# A nanobody on the helical face of a Spiroplasma acyl carrier protein

The surface covered by the binder was mostly helical, with exposed leucine, valine and methionine side chains bordered by acidic and polar groups. It belonged to an acyl carrier protein from an unclassified Spiroplasma, and the binder was a 126-residue nanobody. Every structure and binding effect described here was computed, not measured.

Target sequence: MNILKELKTLIDTENIRVRVKNITPTTKFAESGIDSLDLVNLAMAIESKHGITIDDATLLSLKEKSVQDFIDVIEKQVAAKNK

Starting nanobody: QVQLQESGGGLVAAGGSLRLSCAASGNTSLIKIMGWYRQAPGKERELVASIFGSGRTSYADSVKGRFTISRDNAKNTVYLAMASLKPEDTAVYYCAARLRRGGGGGYTFGRGGIYWGQGTQVTVSS

The two are predicted to dock like this:
Amino acid sequence: MNILKELKTLIDTENIRVRVKNITPTTKFAESGIDSLDLVNLAMAIESKHGITIDDATLLSLKEKSVQDFIDVIEKQVAAKNK
Amino acid sequence: QVQLQESGGGLVAAGGSLRLSCAASGNTSLIKIMGWYRQAPGKERELVASIFGSGRTSYADSVKGRFTISRDNAKNTVYLAMASLKPEDTAVYYCAARLRRGGGGGYTFGRGGIYWGQGTQVTVSS
Repeated sequence: MNILKELKTLIDTENIRVRVKNITPTTKFAESGIDSLDLVNLAMAIESKHGITIDDATLLSLKEKSVQDFIDVIEKQVAAKNK
Repeated sequence: QVQLQESGGGLVAAGGSLRLSCAASGNTSLIKIMGWYRQAPGKERELVASIFGSGRTSYADSVKGRFTISRDNAKNTVYLAMASLKPEDTAVYYCAARLRRGGGGGYTFGRGGIYWGQGTQVTVSS
């Protein structure tokens, strides 16, 4: 499972405008040009693909955090679902 | 499918206030998040405030403390209260919504997965 790759693919296929050349794990969403409705869009796509749920409070907190933080949330939820 | 209709824009002096409304119709129970965007001439459309179906809110730094987004669930209406308006707040303001996905393991979006109103002009004179 490669959430970074999935995220980069979704940014491309959803035509999300970004202000950075490359999205990396250290990229902060606030600096990337990805706004809250875009972040929710990305999260919902990943939720649907992996059959997980990310609550609104967590999504809101991620807008001020890094791509790695988003990946960590997803991987934790996927691990919890699979138990 | 939802439809969004903005109202409440107009001309106001600097320091003044306006309240924008966005009435939603259609499958409104599916709305995950709504937001207010604005676009000034020659600039990119930018998100200024958002509200989840749960009631949680978020703001752009440029409007924090001056703008308040709120929701009346009974009327399926989202409001943007704008106070201490500045000439740089002049823009067309758009209401937007994203819906919850259905169940299953897939998704369908593009830019067409966001629903937009037609926009309402706010002009702040110096």

Residues are numbered sequentially along each chain, without an antibody numbering scheme, and all mutations were in the binder.

In the starting model, the binder's K32 and I33 in CDR1 covered the target's L37, V40 and M44, with K32 also forming a salt bridge to target D56. Framework residues Y37 and L47 lay over the target's D35 and L37. CDR2 faced the target's D56 to K63 stretch, while CDR3 reached its E14, D38, N41 and A45.

## CDR3 and CDR2 on the target's helices

The first candidate combined S58G, A96L and R101L, and the call for predicted binding was sharply down from the starting design. Binder S58 had hydrogen-bonded to target K63, A96 had grazed target L37, and R101 had lain against target M44 and A45. The variant could not be placed reliably on the target, so its contacts were unknown and no single mutation could be blamed.

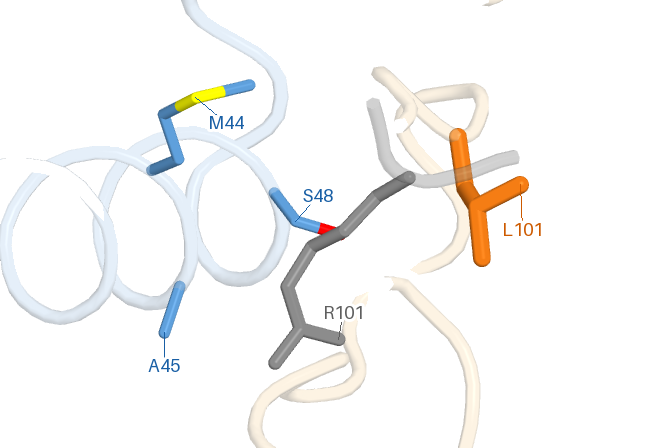
R101L beside target M44, A45 and S48, with the old side chain gray, the new one orange and the target's residues blue. In every panel, a dashed line is a polar contact in that particular model; the text follows the consensus of the predictions, so the two can differ.

With A96T alone, computed binding came out far weaker than for the starting design. Threonine, like alanine, only brushed target L37, but contacts shifted elsewhere. The binder lost the K32 contact with target V40, the R56 contact with target D56 and the S58 hydrogen bond to target K63, while its Y107 moved against target E6, I46 and K49. A branched side chain at the base of CDR3 may have disturbed how the loop sat.

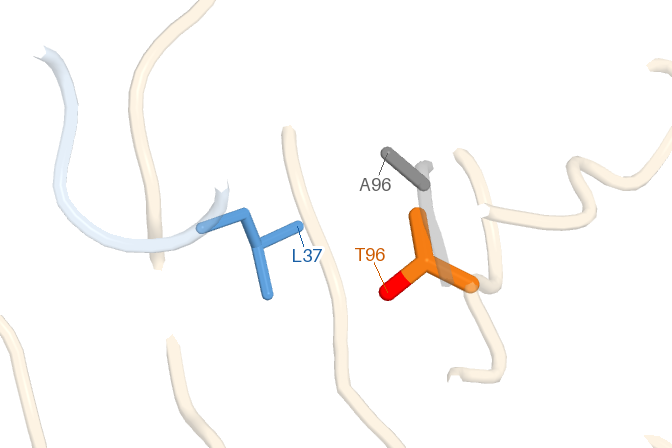
A96T near target L37.

R101Q was a predicted loss for binding. The CDR3 arginine had rested along target M44 and A45, whereas glutamine made only a glancing contact with target S48. Arginine's long hydrocarbon stem can cover nonpolar surface while its charge stays exposed, and the shorter, neutral glutamine apparently could not fill that role.

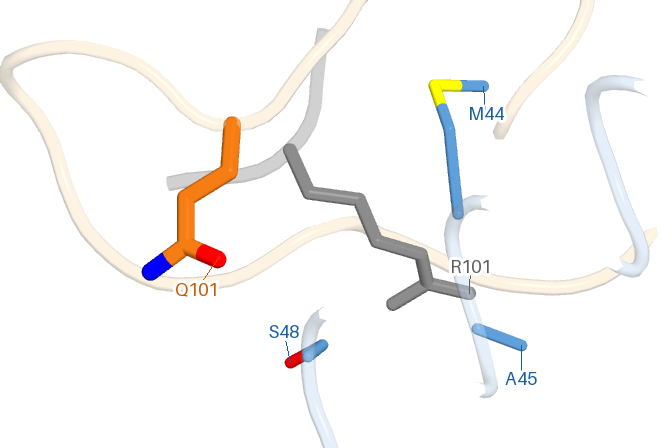
R101Q with target M44, A45 and S48.

On the next prediction, F52Y, S54A and T57I together made binding much weaker. In CDR2, F52 had sat among target V40, D56, L59 and L60, S54 had hydrogen-bonded to target D56, and T57 had skimmed target L60. No dependable arrangement of the complex emerged. Adding a hydroxyl at a largely nonpolar site and removing one from a hydrogen bond were both plausible costs, but they were not tested separately.

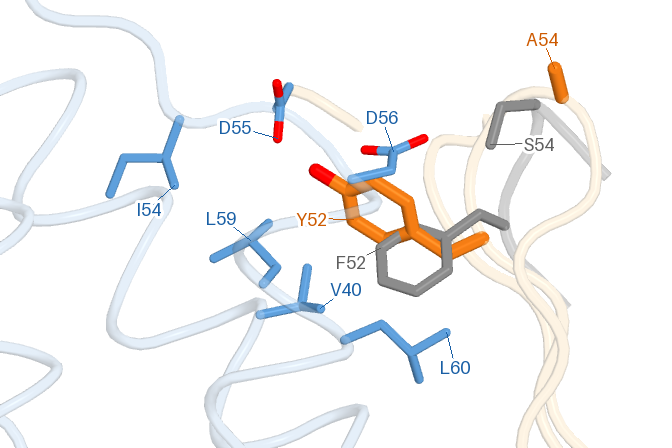
F52Y and S54A, with the variant laid onto the earlier design's pose, beside target V40, I54, D55, D56, L59 and L60.

## Along the CDR3 loop

The variant carrying R101G, Y107S and F109R was compared with the starting design, and its modelled binding was judged worse. Glycine kept only a trace of the R101 contact with target M44. Binder F109 had leaned on target E14 and N41, while its replacement merely grazed target R17. Neither residue at binder position 107 held a consistent contact. Two areas of packing thus disappeared at once, and either could have mattered.

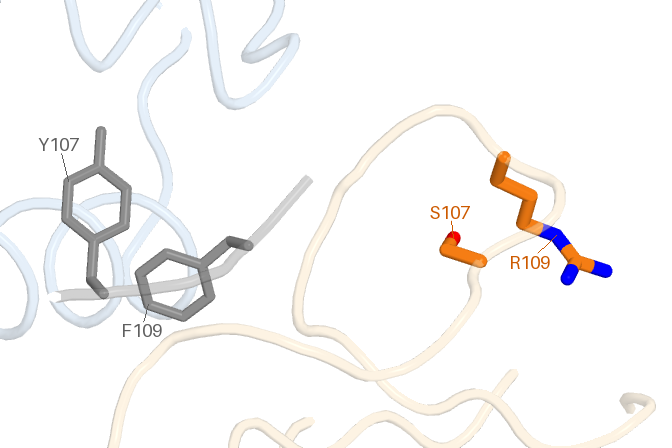
F109R and Y107S, with the old binder laid onto the new pose and no target residue close enough to be drawn.

With L99G, R100W and G104Y in place, the starting design was still expected to be the better binder. Tryptophan settled against target M44 and S48, where arginine had only brushed M44. Binder position 99 remained at the fringe of target M44, and position 104 stayed clear of the target. The added aromatic contact did not make this combination an improvement.

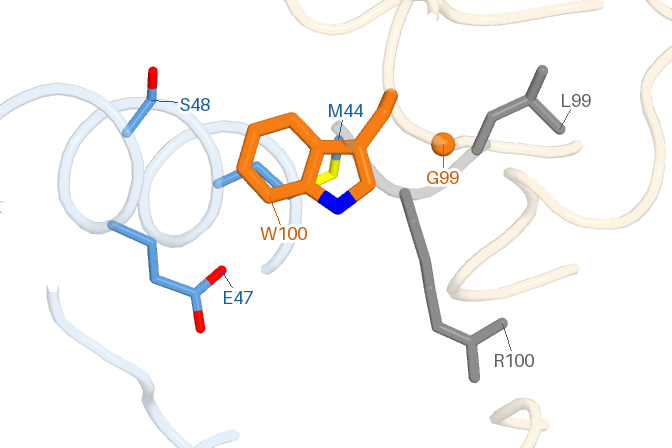
R100W and L99G near target M44, E47 and S48.

For M34L, G106Y and R111Y, the computed call was a steep drop in binding. M34 in CDR1 had lightly touched target L37, G106 had had no lasting contact, and R111 had rested on target N15, close to the like charge of target R17. Removing that repulsion might have seemed helpful, but the variant's position on the target was too uncertain to show what any of the mutations did.

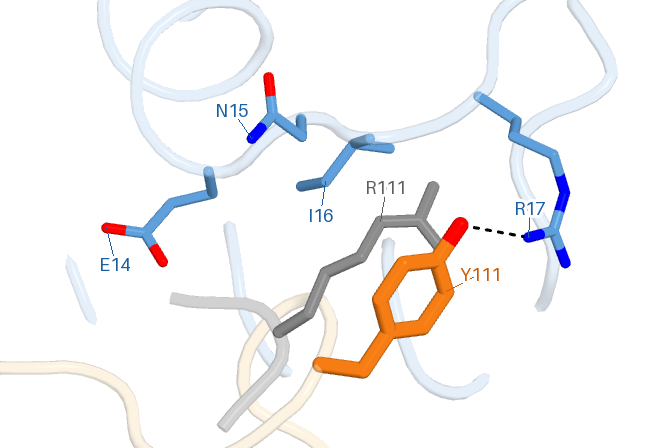
R111Y with target E14, N15, I16 and R17.

## Around the target's D38 and D56

With I114K, predicted binding came out stronger than for the starting design. Isoleucine, late in CDR3, had made only a marginal contact with target L37, whereas lysine formed a salt bridge with target D38. A long, positive side chain suited this acidic edge, and the new pairing presumably outweighed the loss of packing between binder Y37 and target L37. This candidate became the best design so far.

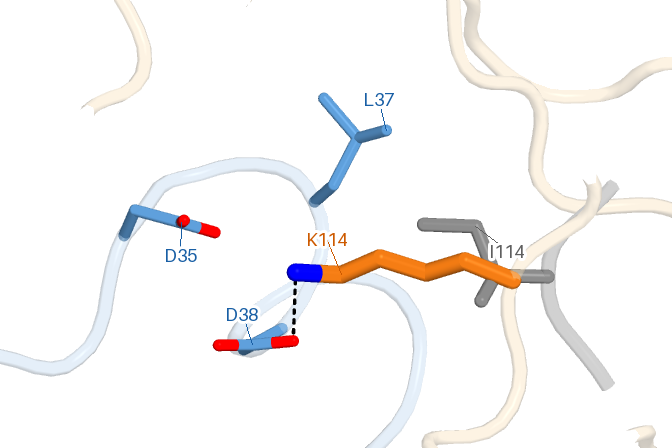
I114K with target D35, L37 and D38.

R56L, added to that design, was a gain for modelled binding and was carried forward with I114K. Both arginine and leucine at this CDR2 position lay against target D56 and A57, so the contacts alone did not explain the gain. Arginine had formed no salt bridge there, and a compact nonpolar side chain may have covered the same surface at less cost in flexibility.

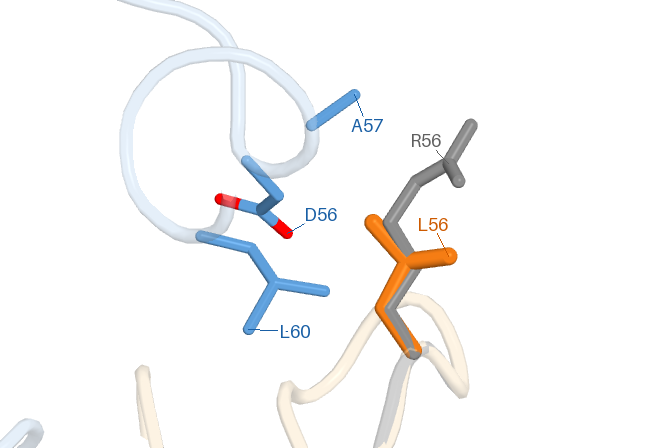
Binder R56L with target D56, A57 and L60.

## CDR3 near the target's N41 and M44

By prediction, L99M made binding about the same as for the best design so far, and it was not kept. Methionine just reached target M44, as leucine had. Exchanging flexible nonpolar side chains of similar size appeared to matter little here.

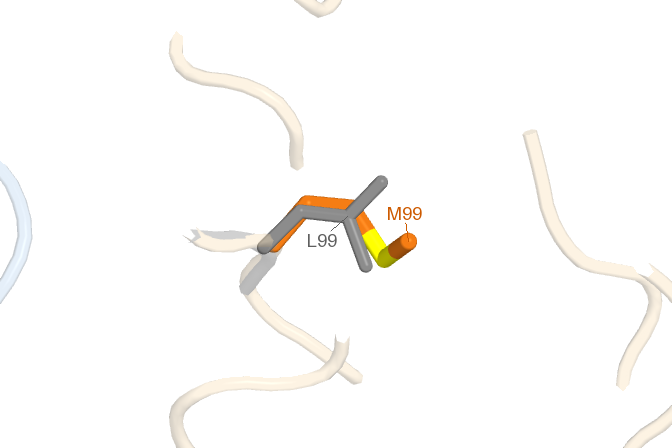
L99M, with no target residue close enough to be drawn.

The L99G variant was compared with the same design, and its computed binding was judged worse. The faint contact with target M44 persisted, so the interface offered no direct explanation. Leucine may have supported the shape of CDR3, which glycine would leave looser.

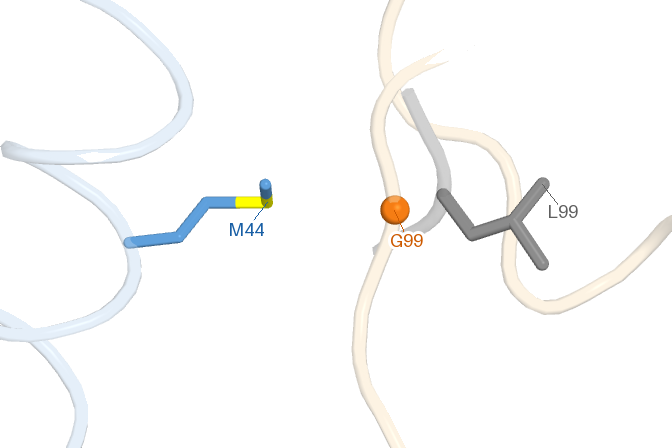
L99G near target M44.

With F109I, the best design so far was expected to be roughly matched as a binder, and it stayed unchanged. Although binder F109 had touched the target in the starting model, it no longer did so consistently, and neither did isoleucine. That fitted the lack of an effect.

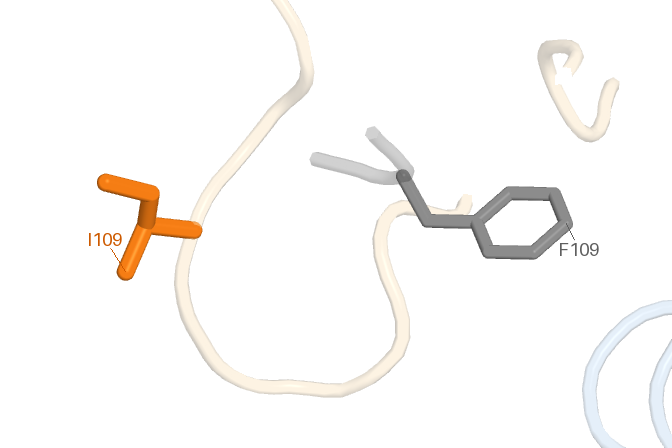
F109I, with the old binder laid onto the new pose and no target residue close enough to be drawn.

For R98Q, T108Y and F109K, the call was that predicted binding went up. Binder R98 had contacted target L37 and N41 and formed a salt bridge with target D38. Glutamine gave up that bridge but kept both other contacts, reached target M44 and hydrogen-bonded to N41. Binder K114 already paired with target D38, perhaps making the arginine's charge dispensable. Positions 108 and 109 made no persistent contact before or after, yet the credit could not go to R98Q alone. All three mutations joined the best design so far.

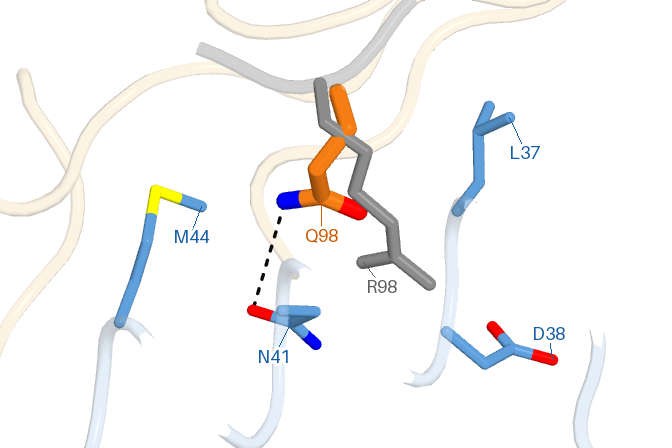
R98Q with target L37, D38, N41 and M44.

## The central patch and its CDR2 flank

With F52D, S58T and Y59R, modelled binding came out weaker than for the best design so far. Aspartate lost the ring's contacts with target V40, D56, L59 and L60 and put a negative charge near D56. Threonine only grazed target S36 and K63, without serine's hydrogen bond, and binder position 59 stayed peripheral to K63. Binder S54 also lost its hydrogen bond to target D56. Framework E44 and R45 gained contacts with target R17, which apparently did not compensate.

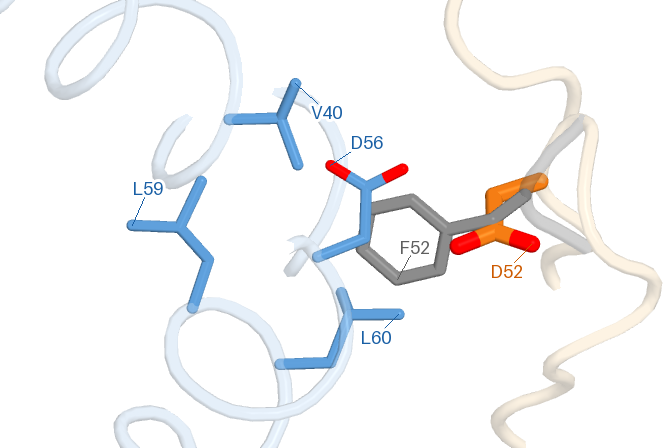
F52D with target V40, D56, L59 and L60.

L99F was a loss for computed binding. The ring touched target M44 no more than leucine had, while packing against target L37 passed from binder Q98 to K114. With methionine tolerated and both glycine and phenylalanine disfavored, this position seemed to need a medium-sized side chain, possibly to hold the loop in shape.

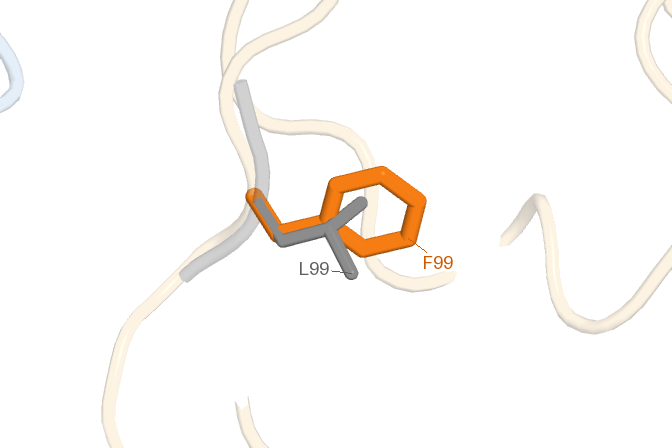
L99F, with no target residue close enough to be drawn.

On this prediction, S50V made binding weaker. The CDR2 serine had skimmed target S36 and L37, and valine pressed more fully against L37. Binder S58 gained contact with target L60, and K114 with target L37, but F52 lost target L59 and S58 lost its hydrogen bond to target K63. The extra bulk may have nudged CDR2 out of a better fit.

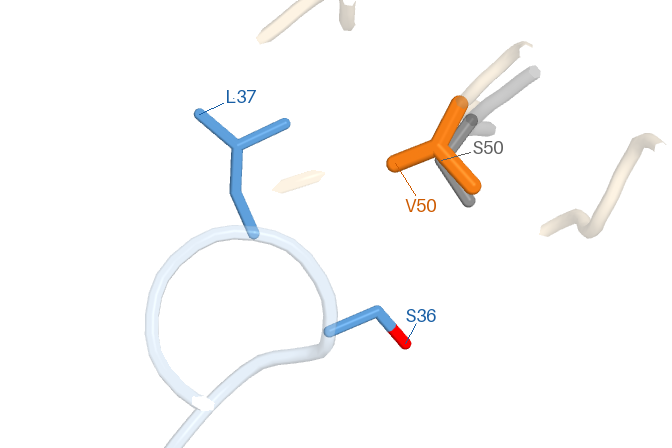
S50V with target S36 and L37.

The Q98L variant was compared with the best design so far, and its predicted binding was judged about equivalent, so glutamine stayed. Leucine kept contact with target N41 and M44, exchanged target L37 for V40 and lost the hydrogen bond to N41. Nonpolar packing seemed able to stand in for that bond.

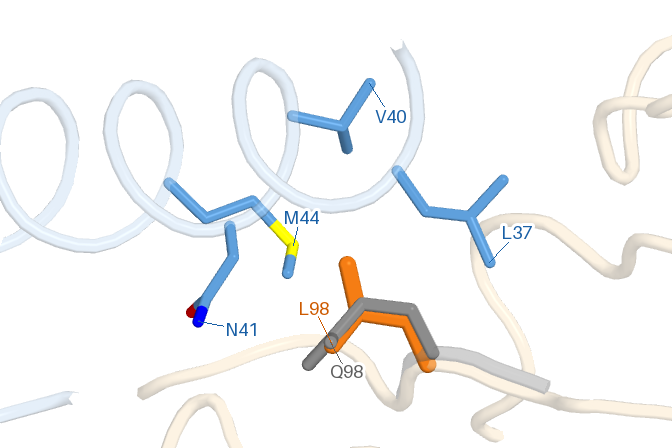
Q98L with target L37, V40, N41 and M44.

With F52I, Y59W and R101H, the best design so far was expected to remain by far the better binder. Isoleucine reached target D56 and L60 but missed V40 and L59, and tryptophan, like tyrosine, only brushed target K63. Histidine kept target M44 and A45 and hydrogen-bonded to N41, but lacked the salt bridge that R101 by then made with target E14. Binder S58 lost its bond to target K63, while binder E44 gained contacts with target R17 and S54 a backbone hydrogen bond with target D56. The large drop could not be divided among the mutations.

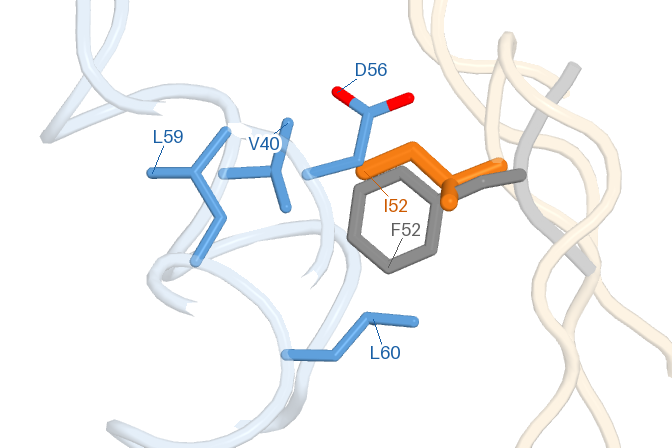
F52I with target V40, D56, L59 and L60.

## The whole interface

The best design overall carried R56L, R98Q, T108Y, F109K and I114K. Its predicted binding was far better than the starting design's, and its interface was modelled with confidence.

Final nanobody: QVQLQESGGGLVAAGGSLRLSCAASGNTSLIKIMGWYRQAPGKERELVASIFGSGLTSYADSVKGRFTISRDNAKNTVYLAMASLKPEDTAVYYCAAQLRRGGGGGYYKGRGGKYWGQGTQVTVSS

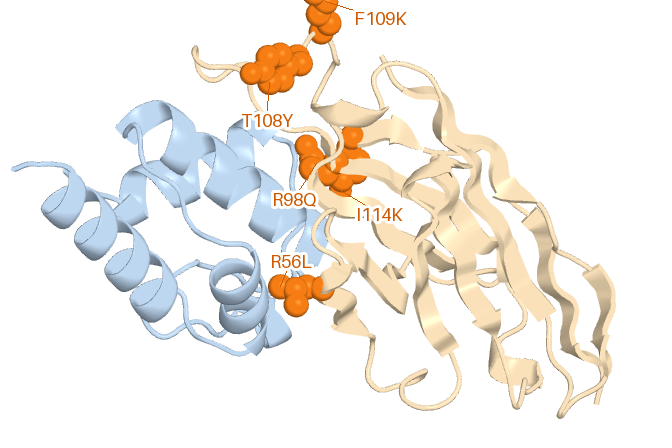
The whole final complex, with the target pale blue, the binder pale orange and the side chains that differ from the start as orange spheres.

The predictions favored nonpolar cover over the target's L37, V40, M44, L59 and L60, supplied by the binder's I33, L47 and F52 and the stems of K32 and R101. Around this patch they favored positive charges facing acids: binder K32 with target D56, K114 with D38, and R101 with E14. Hydrogen bonds completed the rim, from binder Y37 to target D35, S54 to D56, S58 to K63, and Y107 to E14 and N41.

Elsewhere on the binder, the predictions preferred leucine to arginine at 56, accepted glutamine or leucine at 98 and leucine or methionine at 99, and favored small residues at 50 and 96. They argued against shortening R101 or placing glycine or phenylalanine at 99. Every candidate that replaced F52 or S58 also fared worse, although always alongside other mutations. Added bulk that made one new contact was not favored when established CDR2 contacts were lost with it.